# Designing a nanobody against a DUF2147 protein

How can a binder cover exposed hydrophobic side chains on β-strands while accommodating the lysines and arginine beside them? This site on a DUF2147 domain-containing protein from Hyphomicrobiales poses that problem.

Target sequence: MKKRIAVAFTLALAPAAACAETWMVVEGVDGKVKGSWTVNVAGPAINGAAAMKTERGMAVTYKVAGNAQGDNYVIQRIQPSDGVACTYVGKAAGPKAIKGTANCGRDNVRWTALRTN

Starting nanobody: QVQLQESGGGLVQPGGSLRLSCAASGLTSSDSVMGWFRQAPGKEREFVAMIISIFDYTDYADSVKGRFTISRDNGKNTVYLQMDSLKPEDTAVYYCAADDDFSSALTDPEKYASWGQGTQVTVSS

A model of the two together, with the target as the first chain:
Amino acid sequence: MKKRIAVAFTLALAPAAACAETWMVVEGVDGKVKGSWTVNVAGPAINGAAAMKTERGMAVTYKVAGNAQGDNYVIQRIQPSDGVACTYVGKAAGPKAIKGTANCGRDNVRWTALRTN
Amino acid sequence: QVQLQESGGGLVQPGGSLRLSCAASGLTSSDSVMGWFRQAPGKEREFVAMIISIFDYTDYADSVKGRFTISRDNGKNTVYLQMDSLKPEDTAVYYCAADDDFSSALTDPEKYASWGQGTQVTVSS
Repeated sequence: MKKRIAVAFTLALAPAAACAETWMVVEGVDGKVKGSWTVNVAGPAINGAAAMKTERGMAVTYKVAGNAQGDNYVIQRIQPSDGVACTYVGKAAGPKAIKGTANCGRDNVRWTALRTN
Repeated sequence: QVQLQESGGGLVQPGGSLRLSCAASGLTSSDSVMGWFRQAPGKEREFVAMIISIFDYTDYADSVKGRFTISRDNGKNTVYLQMDSLKPEDTAVYYCAADDDFSSALTDPEKYASWGQGTQVTVSS
């Protein structure tokens, strides 16, 4: 008789050394691609997850990883659900906004984020 | 050229409500911000509320949080200020303001390029 082994899956939640933030994010002219990034900011490091929708309402998900040095932000998509690799380059624009571009291979599009905490 | 026209001011008793409207023309940027400021006699103009169009993001002065609500009309460049539970200290001229670029401290009247003529709100017995 073969014994069946139950595999218990335990998700270990890392303690928050840094507070999670929600960034409202738009891409492209008129902000037609919209969603949110849920990110942890620990010193210069930025890590998180994004939930975006295209103009047609298709969901796009990815992880984000990057850094901020002074007012400058460089952030990359990781494991994008649509296979589109992008690098986000931006600058702080006042206390809550980041403005810049998303470089997605052939296309550079406008990128804007609003940090809402 | 951006033009702003306020309406909806008037006389109301304490605890009453008013709804202000601001119709904008010439506002072309998706990065636009619209806000409400007020000025009581003998005081400096102060921030009341603002909305950033592309995010529908709103913010309020602490003195009006929970009592005032800013909103916008989809498909029109019109914003509203719903003012509930009005107090005598809310008596002021209310100004609509707009800018094509939300990128700075948005509670600062100096950051707004365009202004309406103002509408009087009086809260008195």

Structures and binding effects alike are computed by a model, not measured. Numbering runs sequentially along each chain, without an antibody scheme. Each design modifies the running best, initially the starting nanobody.

1. Binder D31 forms salt bridges with target K99 and R110, binder D101 pairs with that same lysine, and binder Y57 rests on target M24, L114 and T116. Is combining D31W, Y57Q and D101Y bad news for predicted binding? Yes, very bad. No reliable pose emerges. Losing two complementary charges and an aromatic contact could explain this, but their effects cannot be separated.

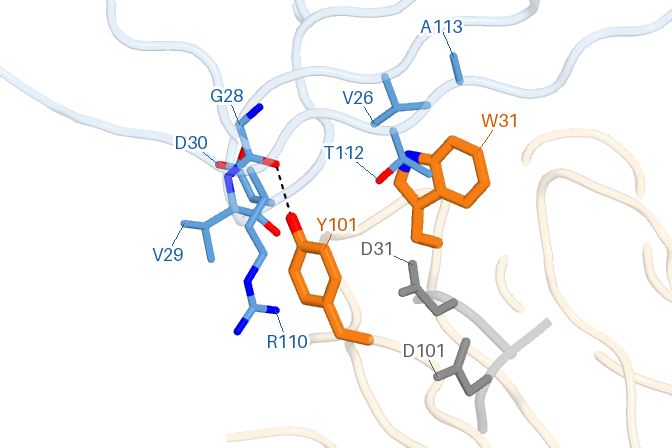
D31W and D101Y near target V26, R110 and T112, with old side chains gray, new ones orange and target residues blue. In every panel, a dashed line is a polar contact in that particular model; the discussion ignores those that don't recur across predictions.

2. Binder S30 grazes target R110, and binder S103 lies against target A93. Would S30N with S103L help or hurt the modelled interaction? Hurt. The asparagine hydrogen-bonds to target D30, but the leucine only brushes A93, suggesting that its bulk fits poorly.

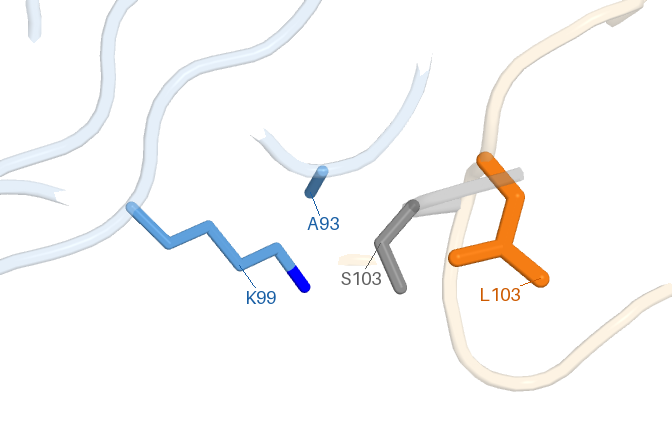
S103L beside target A93 and K99.

3. Binder S32 has no steady partner, while S30 has its faint contact with target R110. Is the S30A, S32A design predicted to bind worse than the running best? No, about equally, so it is not kept. Binder A30 skims target V29, and binder I54 gains contact with target G31. Neither hydroxyl seems important in this pose.

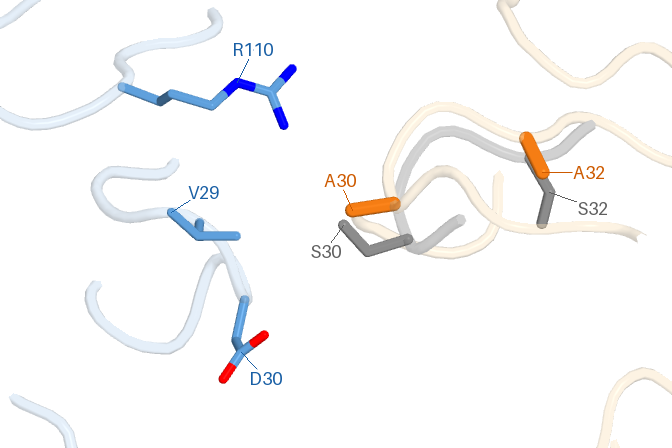
S30A and S32A with target V29, D30 and R110.

4. Binder F55 covers target M24, V25, V26, T112 and L114; binder D101 and S103 meet target K99 and A93, respectively. What happens to binding with F55I, D101W and S103D? It is predicted to fall sharply. The model cannot place this binder with confidence. Removing both a broad ring and a salt bridge is a plausible cause.

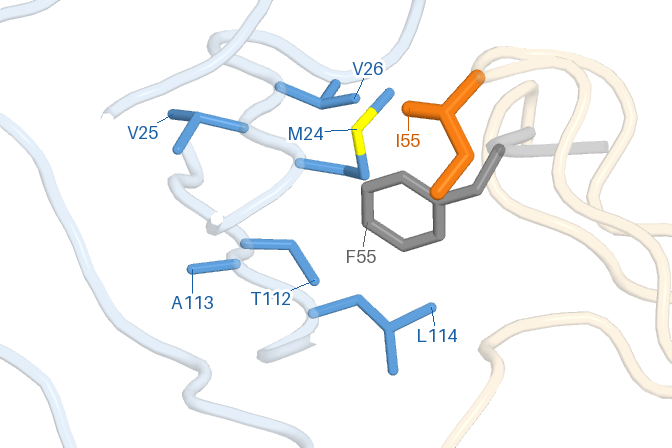
F55I with target M24, V25, V26 and L114.

5. Near the ring of binder F55, I52 lightly touches target L114, while binder S30 grazes target R110. How do S30N, I52M and F55M affect the computed favourability of binding? It drops steeply, leaving no trustworthy pose. Methionine is hydrophobic, but its flexible chain may be a poor substitute for a flat ring.

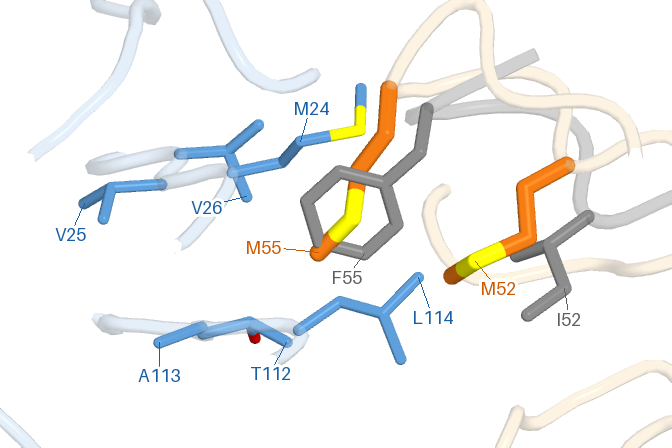
F55M and I52M near target M24, V26 and L114.

6. Binder S30, F55 and S103 meet the target at R110, the M24–V26 strand and A93, respectively. May I ask whether S30H, F55T and S103M are bad news for binding? Yes, the prediction is far worse. With no dependable pose, contacts offer no explanation, although loss of the ring is again a suspect.

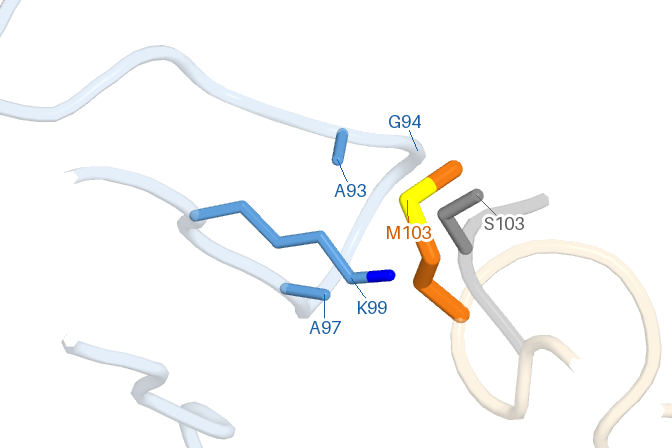
S103M with target A93, G94, A97 and K99.

7. Binder F55 and Y57 share target M24 and L114. Would F55N with Y57L help or hurt the predicted interaction? Hurt, greatly, and the binder's placement becomes uncertain. The hydrophobic patch probably needs at least one of these CDR2 rings. The starting nanobody remains the running best.

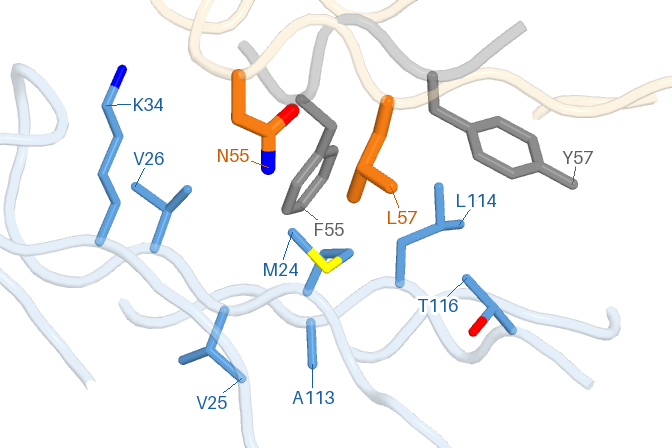
F55N and Y57L near target M24, V26, L114 and T116.

8. Binder F102 sits on target A97, K99 and T112. Binder S104 skims target A93, G94 and P95, and binder E110 has no steady contact. Is the F102W, S104R, E110D design predicted to bind worse? No, better, and it becomes the running best. W102 meets target A97, T112 and L114, while the other new residues find no lasting partner and binder D31 loses its bridge to target K99. Reaching the leucine may help, but no mutation is isolated.

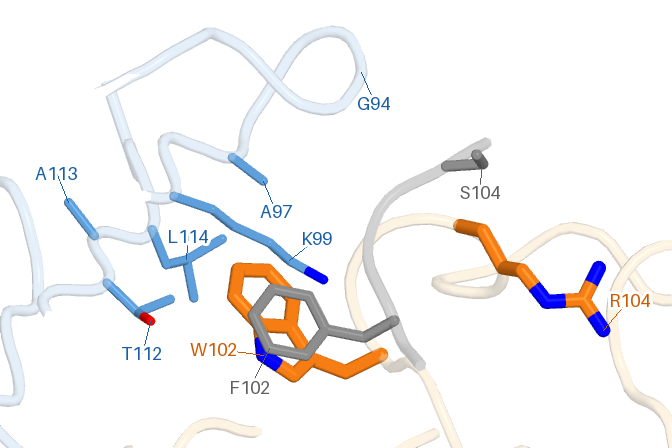
F102W and S104R with target G94, A97, T112 and L114.

9. Binder W102 now covers target A97, T112 and L114, and binder L106 leans on target K96. What happens to predicted binding with W102F and L106W? It likely stays put, so the running best stands. F102 trades target L114 for K99, while W106 touches both K96 and L114. Binder D31 regains its bridge to K99, and binder S103 swaps a hydrogen bond to that lysine for contact with target A93. Perhaps either tryptophan can cover the leucine.

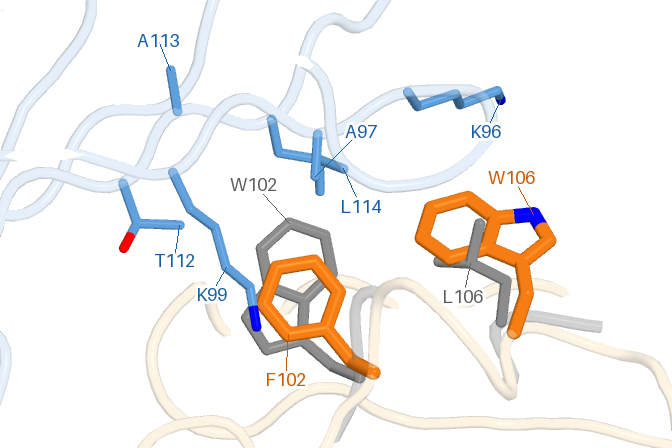
W102F and L106W beside target K96, A97, K99 and L114.

10. Binder W102 and L106 still rest on target A97 and K96, respectively, and binder R104 lacks a steady partner. How do W102F, R104G and L106W affect the computed favourability of binding? It rises, giving a new running best. The pose shifts: F102 meets target A97, K99, T112 and A113, W106 meets L114, and G104 skims A93–P95 and A97. Binder S30 gains hydrogen bonds to the backbone of target V29 and G31, though CDR2 loses some packing. Only glycine distinguishes this from design 9, so it earns the credit in this setting, perhaps by removing bulk and positive charge near the target's lysines.

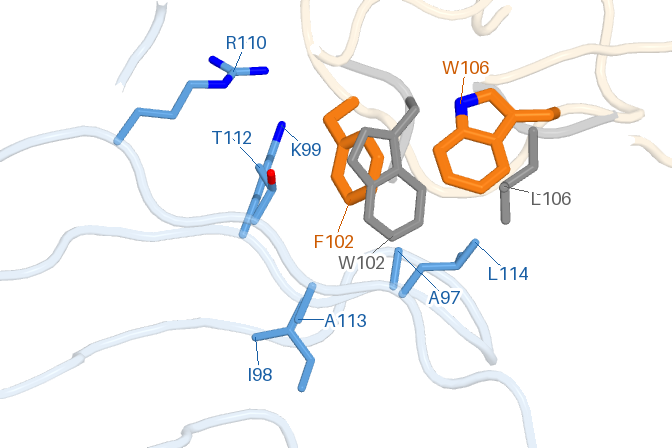
W102F and L106W near target A97, K99 and L114, with the old binder laid onto the new pose.

11. Binder F55 covers target M24–V26 and L114, while binder F102 occupies the patch around target A97 and T112. Is F55W with F102S bad news for predicted binding? Yes, very bad, and no convincing pose remains. Serine may leave that patch bare, or tryptophan may crowd its neighbours; this pair cannot tell us which.

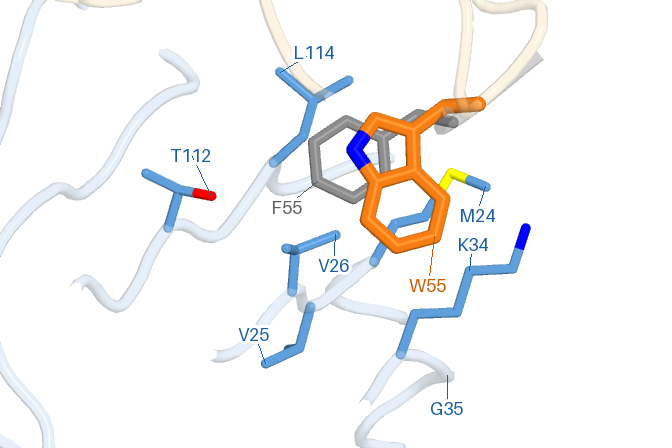
F55W near target M24, V26 and K34, with the variant laid onto the earlier design's pose.

12. Binder D31 pairs with target R110 and hydrogen-bonds to T112. Binder D100 grazes the same arginine, and D101 pairs with target K99. Would D31N, D100N and D101E help or hurt the modelled interaction? Hurt, severely. N31 only brushes target V26 and T112, N100 has no steady contact, and E101 keeps just a backbone hydrogen bond to K99. The lost salt bridges probably outweigh contacts gained in CDR2. Even glutamate, with the charge intact, does not preserve the pairing here.

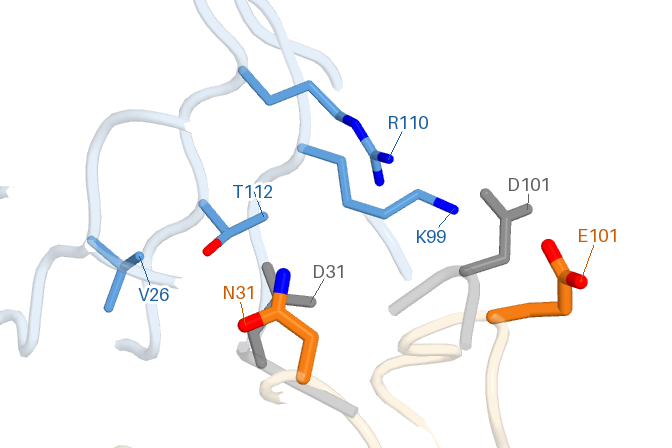
D31N and D101E with target V26, K99, R110 and T112.

13. Binder F102 touches target A97, K99, T112 and A113, with binder G104 lightly against target A93–P95 and A97. Is the F102W, G104R design predicted to bind worse than the running best? Yes. W102 reaches target L114, but the arginine finds no steady partner. The pose shifts, restoring some earlier contacts while binder S30 loses its hold on the target's V29–G31 loop. This fits the idea that glycine permits a better seating.

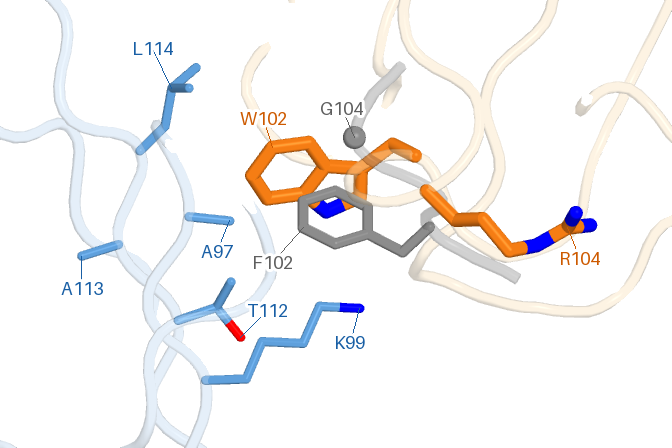
F102W and G104R near target A97, T112 and L114, with the old binder laid onto the new pose.

14. Binder S30 hydrogen-bonds to the backbone of target V29 and G31, and binder F55 covers target M24–V26 and L114. What happens to binding with S30A and F55W? It is predicted to rise, and both are carried forward. A30 keeps the backbone-to-backbone bond with V29. W55 retains M24–V26 and reaches target K34 and G35, while binder I52 takes up L114. Binder S29 gains a hydrogen bond to target R110, and binder Y57 regains target T116. The broader ring plausibly drives the gain, making F102S the likelier problem in design 11.

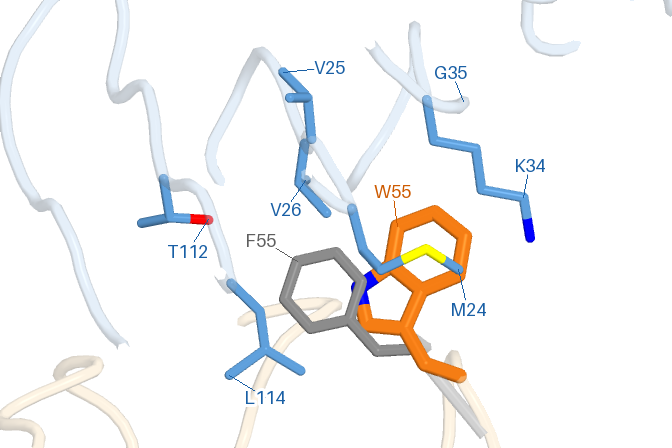
F55W with target M24, V25, V26, K34 and G35.

15. Binder T28 grazes target V29, while binder S29 and D31 both engage target R110. How do T28V, S29Q and D31L affect the computed favourability of binding? It goes down. V28 and Q29 make no steady contact, and L31 lies against target V26 and T112. Binder A30 loses its backbone bond, and W55 trades target K34 and G35 for L114. Hydrophobic packing apparently does not repay the lost polar bonds.

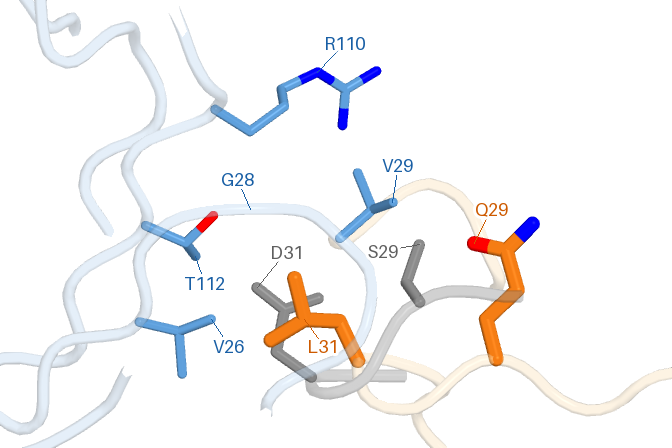
D31L and S29Q beside target V26, R110 and T112.

Design 14 is the best overall, with far better predicted binding than the start and a confidently modelled interface. It carries S30A, F55W, S104G, L106W and E110D.

Final sequence: QVQLQESGGGLVQPGGSLRLSCAASGLTSADSVMGWFRQAPGKEREFVAMIISIWDYTDYADSVKGRFTISRDNGKNTVYLQMDSLKPEDTAVYYCAADDDFSGAWTDPDKYASWGQGTQVTVSS

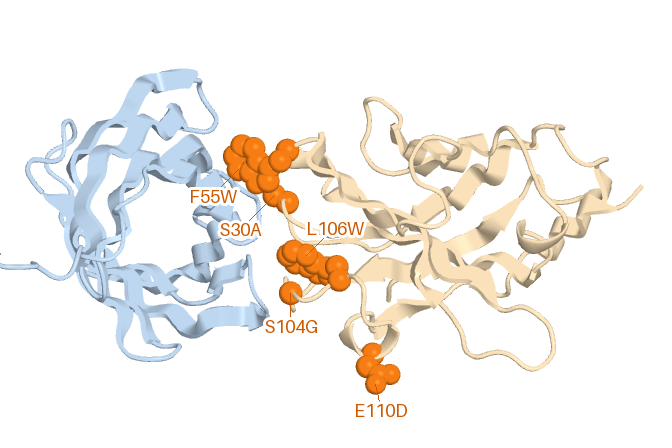
The final complex, with the target pale blue, the binder pale orange and side chains that differ from the start as orange spheres.

The predictions favour aromatic rings over the target's strands: binder W55 on target M24–V26, K34 and G35, binder Y57 on target L114 and T116, and binder F102 and W106 around target A97 and L114. At binder position 104, they prefer glycine to arginine. Around this core, they favour polar partners: binder S29 and D31 for target R110, binder D101 for target K99, and a small binder residue 30 whose backbone bonds to target V29. Although the evidence comes from combined mutations, they argue against removing the rings at binder positions 55 and 102, enlarging S103, or replacing the aspartates at 31 and 101.